Reshaping a minibinder against an Alistipes DUF1273 protein

The surface this binder covers, on a DUF1273 domain-containing protein from unclassified Alistipes, consists mainly of two helices and the loops leading into them. It mixes hydrophobic side chains, exposed backbone and charged groups, most of them positive.

The target: MDKQRSVSVSFTGHRSYRDEGRRQLDDVLQMLYKDGYRRFLTGMAWGFDLAAARAVIDLQQSHDDVQLVAVEPFAGFRDLFEDDLAAEYDEVLAACSERVTVCDTHTVMSYRLRNDYLVDHAAVVVAWYDGGREGGTAYTVKRARRSGVPVINLRPSEQLSLPGL

The starting binder, 87 residues long: MDLLERFAREFLELARRSPDPNFRRFVELFVNPRGGADVNVAVFLGFDDDEDIREAVSIYFDELGLPLTDATEQAIIDFVRDFKARQ

The two are predicted to dock like this:
Amino acid sequence: MDKQRSVSVSFTGHRSYRDEGRRQLDDVLQMLYKDGYRRFLTGMAWGFDLAAARAVIDLQQSHDDVQLVAVEPFAGFRDLFEDDLAAEYDEVLAACSERVTVCDTHTVMSYRLRNDYLVDHAAVVVAWYDGGREGGTAYTVKRARRSGVPVINLRPSEQLSLPGL
Amino acid sequence: MDLLERFAREFLELARRSPDPNFRRFVELFVNPRGGADVNVAVFLGFDDDEDIREAVSIYFDELGLPLTDATEQAIIDFVRDFKARQ
């Protein structure tokens, strides 16, 4: 594993994420920083990708050696974002030291190729994943596991919730 | 008319008949001539296994935030298979 990849962390998670796990995310980012991780890759999708990027921006306020990398599925991906989501996208992008665009055009494969890039250029994946079998997050987690890339899933596992347990 | 145009017209007609508005949105993006329509058609016609189509469709719908039903997923798979058989 090359030196850049060995300090790189990628994010994957559901579009439905709304900061439910921000405390856990902050704790994991601190732990990863202490372990020598410095380069954080976001897929720039709404939900977990942008929320995780915002947590990295906050980490950057205390650590000037933390790098945020935007990994976009296709040229013009930003154009899908409107209003508050567009403002959030632009704010995150402005904090990125690098912008990678995986495909020239929006195709049925552009998202998968972006997800491949995220796994292939990271030593760790931090996820917000519900355990479902389909979709982009499921695909990315499956690829990471098959590739021997550790996945830290911040979303609580599905189980019966009991009072006081 | 050429292969891309036939695929696009038939796919749009299938989506128009569907009660699922998310299917229409997917097909509009899939066959957009100013996007990646030629690549999309080539990729789907090149898949040997229905599971390749299923995976690609599930990722695309998920990444766009479009709910995907089993009925729509199967309709897409059936369309691609039937289209290929007629070529």

The binder's third and fourth helices do most of the touching. Every structure and outcome here is predicted by computation, and none is measured. Each variant is built from the best design so far and compared with it.

1. What happens with F26Y in the binder's second helix and E63L in its fourth? Predicted affinity falls sharply, and no reliable complex emerges. Phe26 has no steady target contact, but Glu63 forms salt bridges with the target's Arg15 and Arg114 and a hydrogen bond with its Asn115. Leucine can do neither, a plausible cause, though the two replacements are not separated.

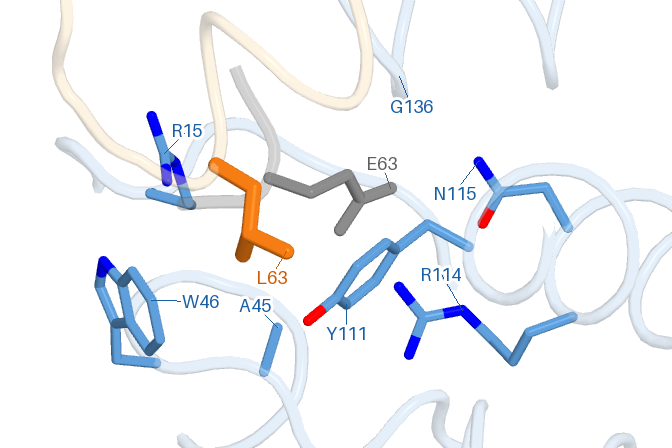
E63L near target Arg15, Arg114 and Asn115, with the old side chain gray, the new one orange and target residues blue. Dashes in these pictures mark polar contacts in a single prediction; only those that persist from model to model count as bonds in the text.

2. How do Y60F and D62L fare, both in the fourth helix? The modelled interface deteriorates badly. Phe60 still lies against the target's Val108 and Tyr111 but loses tyrosine's hydrogen bond to His106. Leu62 gives up aspartate's hydrogen bond to the backbone of target Gly136, bonding to Arg15 through its own backbone instead. Contacts shift elsewhere too, and either loss could matter.

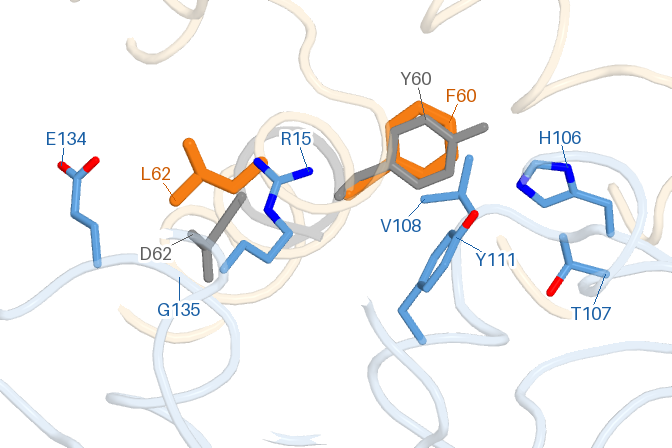
Y60F and D62L beside target Arg15, His106, Val108 and Tyr111.

3. What does reversing a charge with E63K do? Predicted binding is much weaker, and the binder's placement becomes uncertain. Lysine puts a positive charge where glutamate pairs with two target arginines, so repulsion is a likely explanation.

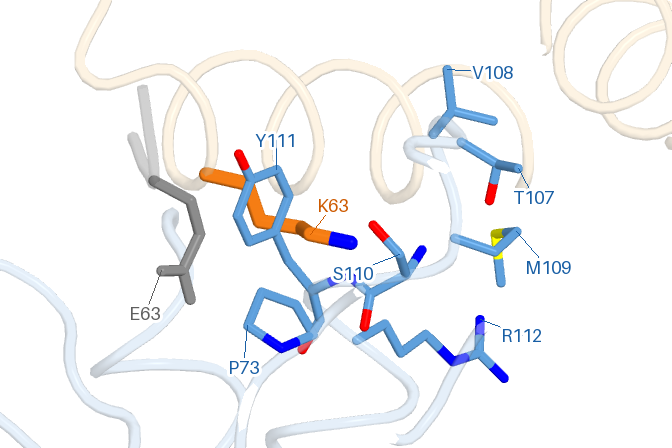
E63K laid onto the earlier design's pose, near target Tyr111 and Arg112.

4. And Y60F alone? Predicted affinity is essentially unchanged, and the variant is not kept. The hydrogen bond to target His106 goes, but the ring still packs against His106, Val108 and Tyr111. The hydroxyl seems dispensable, which points to D62L, or the combination, as the trouble in variant 2.

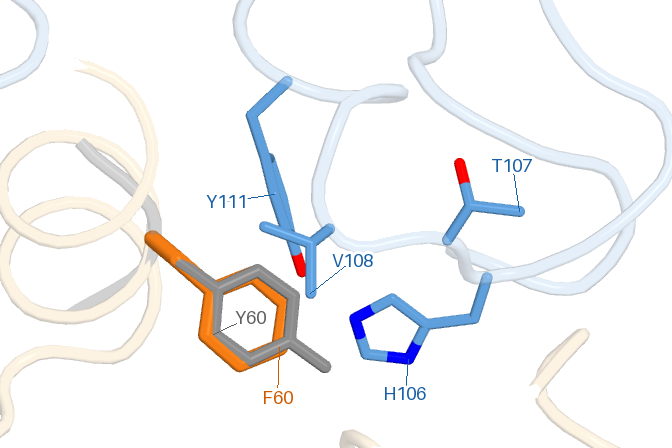
Y60F among target His106, Thr107, Val108 and Tyr111.

5. Does T72A, in the binder's fifth helix, make a difference? The modelled interface holds about level. Neither threonine nor alanine touches the target consistently, and the starting design stays in place.

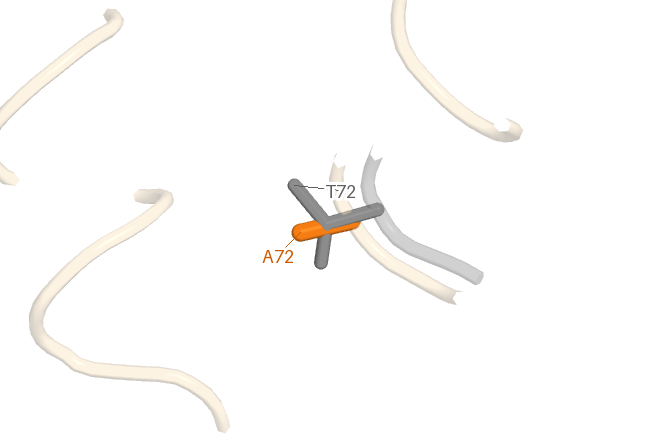
T72A, with no target residue close enough to be drawn.

6. What about the neighbouring replacements E63M and L64F? The variant is far inferior by the score, with no trustworthy binding pose. Methionine cannot make Glu63's salt bridges, and phenylalanine adds bulk where Leu64 rests on target Tyr111. Either may be responsible.

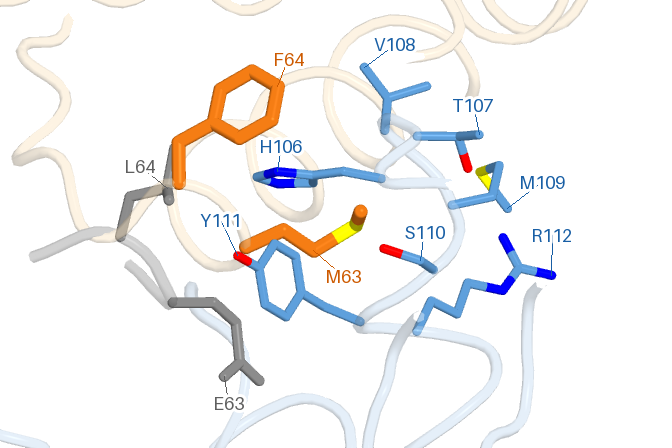
E63M and L64F laid onto the earlier design's pose, near target His106 and Tyr111.

7. Where does D62R lead, paired with E73N in the fifth helix? Predicted affinity falls steeply, and the complex cannot be modelled with confidence. Asparagine removes a negative charge near target Glu134, which ought to be harmless. Arginine, however, cannot accept a backbone hydrogen bond from target Gly136 as Asp62 does, making it the likelier suspect.

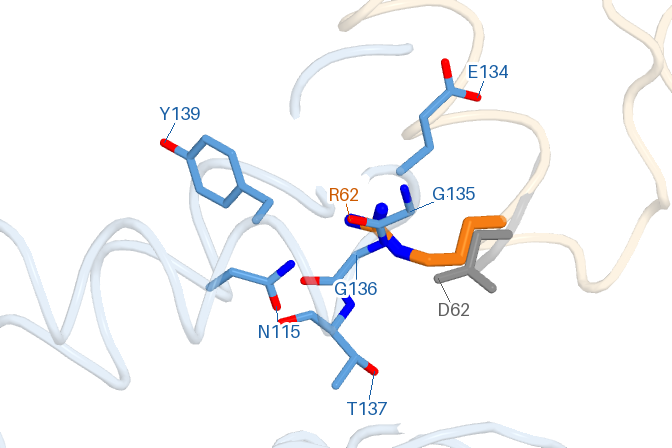
D62R laid onto the earlier design's pose, near target Glu134, Gly135 and Gly136.

8. What comes of D52E and E63S, both in the fourth helix? The modelled interface improves, and this becomes the best design so far. Residue 52 has no steady target contact before or after. Ser63 keeps the packing on target Tyr111 but loses the salt bridges and the hydrogen bond, so those are not essential. The contacts do not explain the gain. Perhaps a small polar residue fits where longer uncharged or positive ones do not, though D52E may contribute.

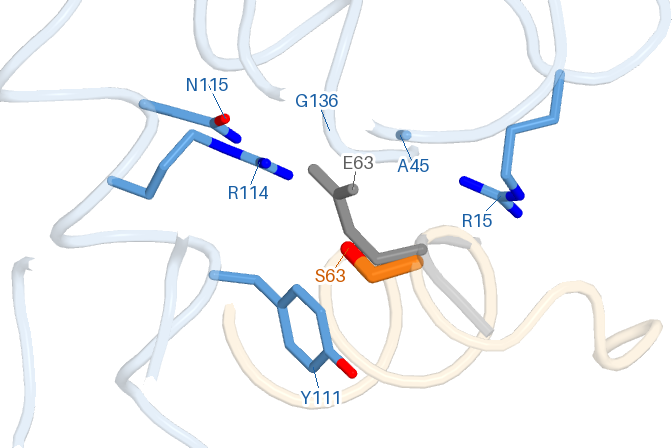
E63S near target Arg15, Tyr111, Arg114 and Asn115.

9. How does the binder take N40H, in its third helix, together with D62I? Predicted binding is far weaker, with no dependable pose. Asn40 hydrogen-bonds to the backbone of target Val108, while Asp62 bonds to Gly136 and now also pairs with Arg15. Histidine changes the geometry of one polar anchor and isoleucine removes the other, so blame cannot be assigned.

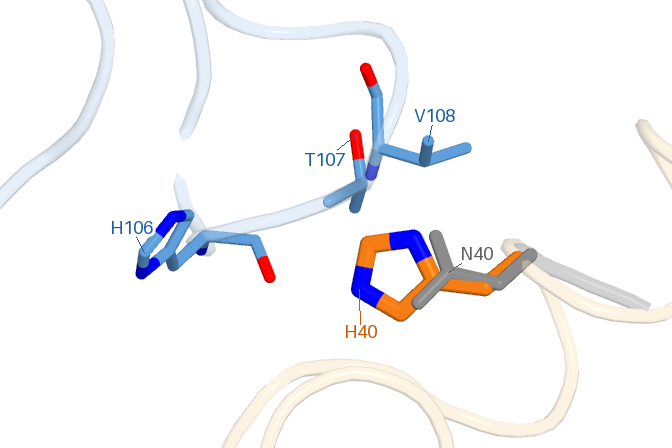
N40H laid onto the earlier design's pose, beside target His106, Thr107 and Val108.

10. Suppose F44V, in the third helix, comes with S63Q? The modelled interface deteriorates. Phe44 packs against target Val108, which the shorter valine only grazes. Gln63 retains the contact with target Tyr111 and adds a hydrogen bond to Arg114. Lost hydrophobic cover, extra length at 63, or both may outweigh that bond.

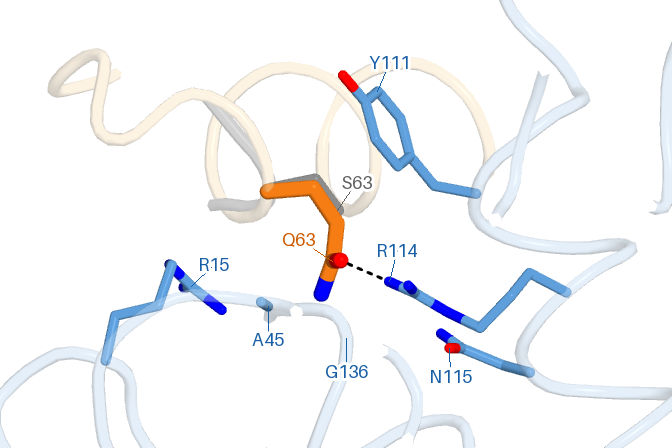
S63Q near target Tyr111, Arg114 and Asn115.

11. What does N40Y do by itself? Predicted affinity falls a long way, and the binder finds no convincing position. Asparagine sits against target Thr107 and Val108 while bonding to the latter's backbone. A large ring probably cannot reproduce that close fit.

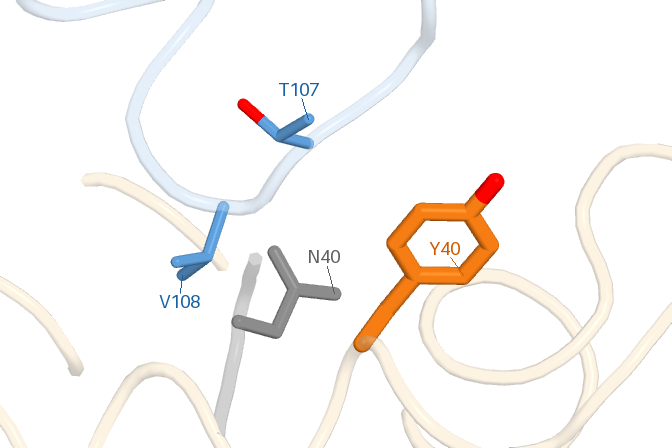
N40Y laid onto the earlier design's pose, beside target Thr107 and Val108.

12. And N40Q, which adds a single methylene? It is greatly inferior by the score. Glutamine keeps both the packing and the hydrogen bond to target Val108, while binder Val39 loses touch with Thr107 and other contacts appear. These changes hardly explain so large a drop, but the site may demand asparagine's exact length.

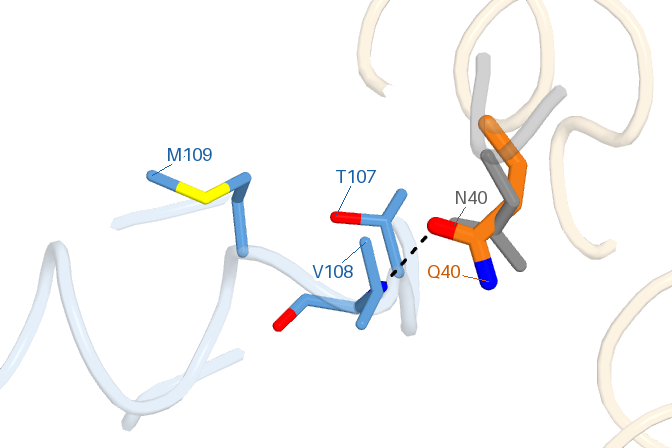
N40Q beside target Thr107, Val108 and Met109.

13. What follows from A56H and F61L in the fourth helix? Predicted binding is much weaker. Ala56 only brushes target Val108 and Met109, whereas histidine packs on Met109 and Arg112 and hydrogen-bonds to the arginine. Meanwhile binder Tyr60 loses its bond to target His106. Histidine may crowd the site, or Leu61, which like Phe61 has no steady target contact, may unsettle the binder's fold.

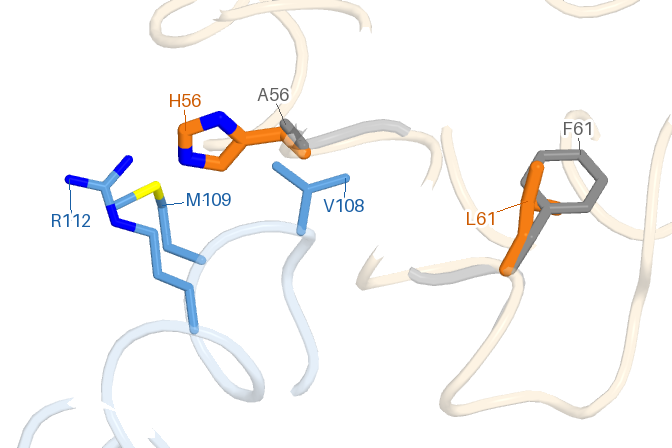
A56H near target Val108, Met109 and Arg112.

14. How does L64E, in the same helix, turn out? Predicted affinity rises, and the replacement joins the best design so far. Leucine by now makes only glancing contact with target Trp46, His106 and Tyr111. Glutamate packs on Tyr111 and hydrogen-bonds to both it and His106. Its carboxylate apparently satisfies polar groups that leucine cannot.

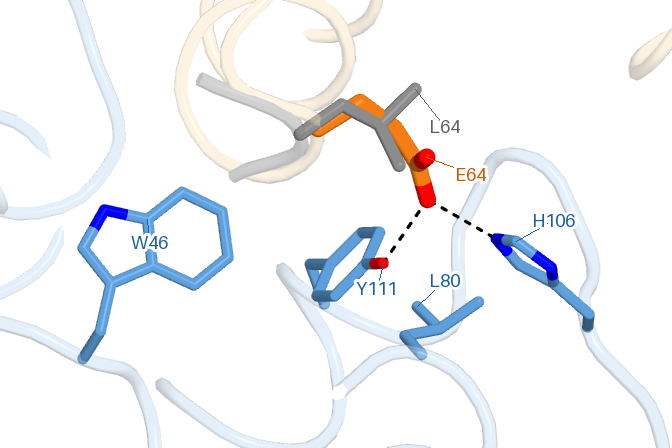
L64E among target Trp46, Leu80, His106 and Tyr111.

15. What of S58L with I59E, also in the fourth helix? The variant is inferior by the score. Leu58 loses serine's hydrogen bond to the backbone of target Gly135. Glu59 keeps isoleucine's packing partners, target Arg112, Gly136 and Tyr139, and adds a salt bridge to Arg112 and a hydrogen bond to Asn115. Yet binder Asn40 loses its bond to target Val108, so the new bonds may come at the cost of the overall fit.

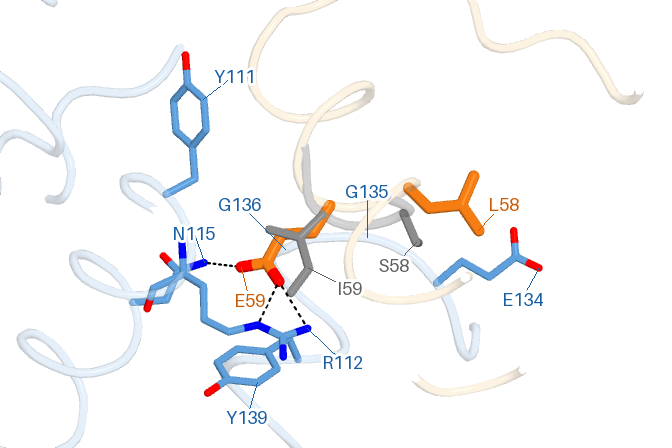
S58L and I59E near target Arg112, Asn115, Gly135 and Tyr139.

16. What is the effect of E55P, further back along that helix? The modelled interface deteriorates severely, leaving no credible pose. Glu55 forms salt bridges with target Arg112 and Lys142 and leans on Tyr139. Proline removes the charge and may also distort the helix.

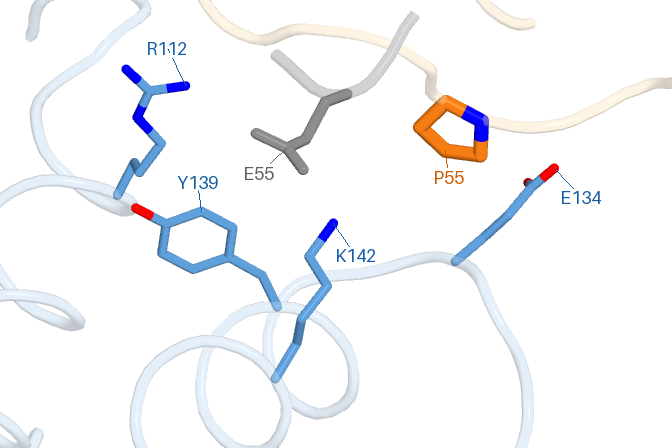
E55P laid onto the earlier design's pose, near target Arg112, Tyr139 and Lys142.

17. What do V39K in the third helix and A56V in the fourth bring? Predicted binding is stronger, and both are kept. Lys39 rests on target Thr107 just as valine does. Val56 packs against target Val108 and Met109, where alanine scarcely reaches, and binder Ile59 gains contact with Tyr111. Filling a small hydrophobic gap is the likely benefit, although A56V is not tested alone.

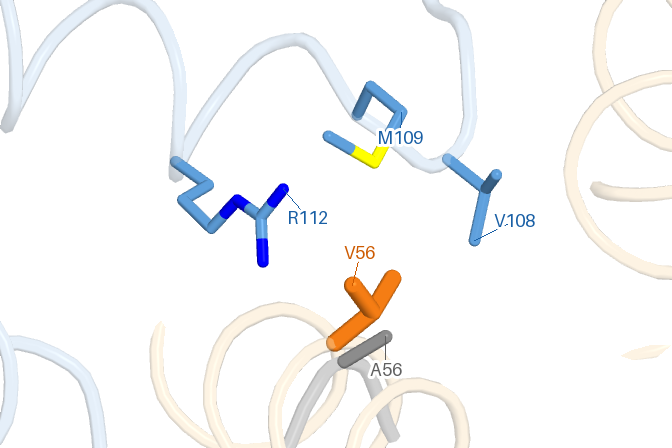
A56V against target Val108, Met109 and Arg112.

This last variant is the best overall. It carries V39K, D52E, A56V, E63S and L64E, has a confidently modelled interface, and is far superior to the start by the score.

Its sequence: MDLLERFAREFLELARRSPDPNFRRFVELFVNPRGGADKNVAVFLGFDDDEEIREVVSIYFDSEGLPLTDATEQAIIDFVRDFKARQ

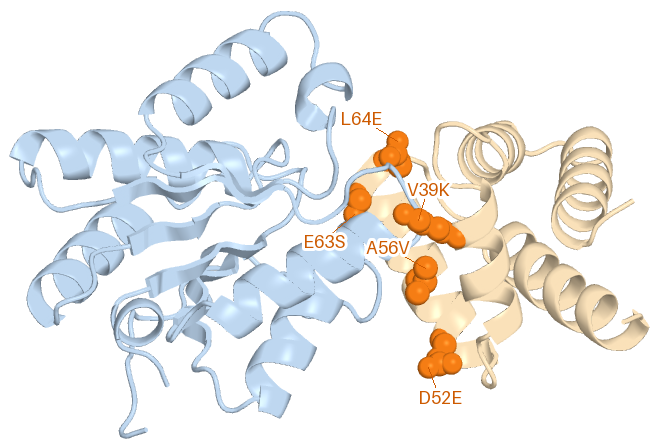
The whole final complex, with the target pale blue, the binder pale orange and side chains that differ from the start as orange spheres.

What, then, does this target want? The predictions favor hydrophobic cover over its Val108 and Met109, supplied by binder Phe26, Phe30, Val43, Phe44 and Val56. Binder Ile59 and an aromatic ring at 60, tyrosine or phenylalanine, extend that cover onto target Tyr111.

Around this patch, they favor precisely placed polar groups on the binder: Asn40 for the backbone of target Val108, Ser58 and Asp62 for the backbone of Gly135 and Gly136, Glu55 for Arg112 and Lys142, and Glu64 for His106 and Tyr111. At 63, the best design has a small serine, although glutamate also supports a modelled complex.

The clearest things to avoid are a larger residue at 40, lysine at 63 and proline at 55. On the evidence of paired replacements only, the predictions also disfavor giving up Asp62, long hydrophobic residues at 63 and histidine at 56. An added hydrogen bond or salt bridge is no guarantee of stronger predicted binding, and seems to help only when the surrounding fit survives.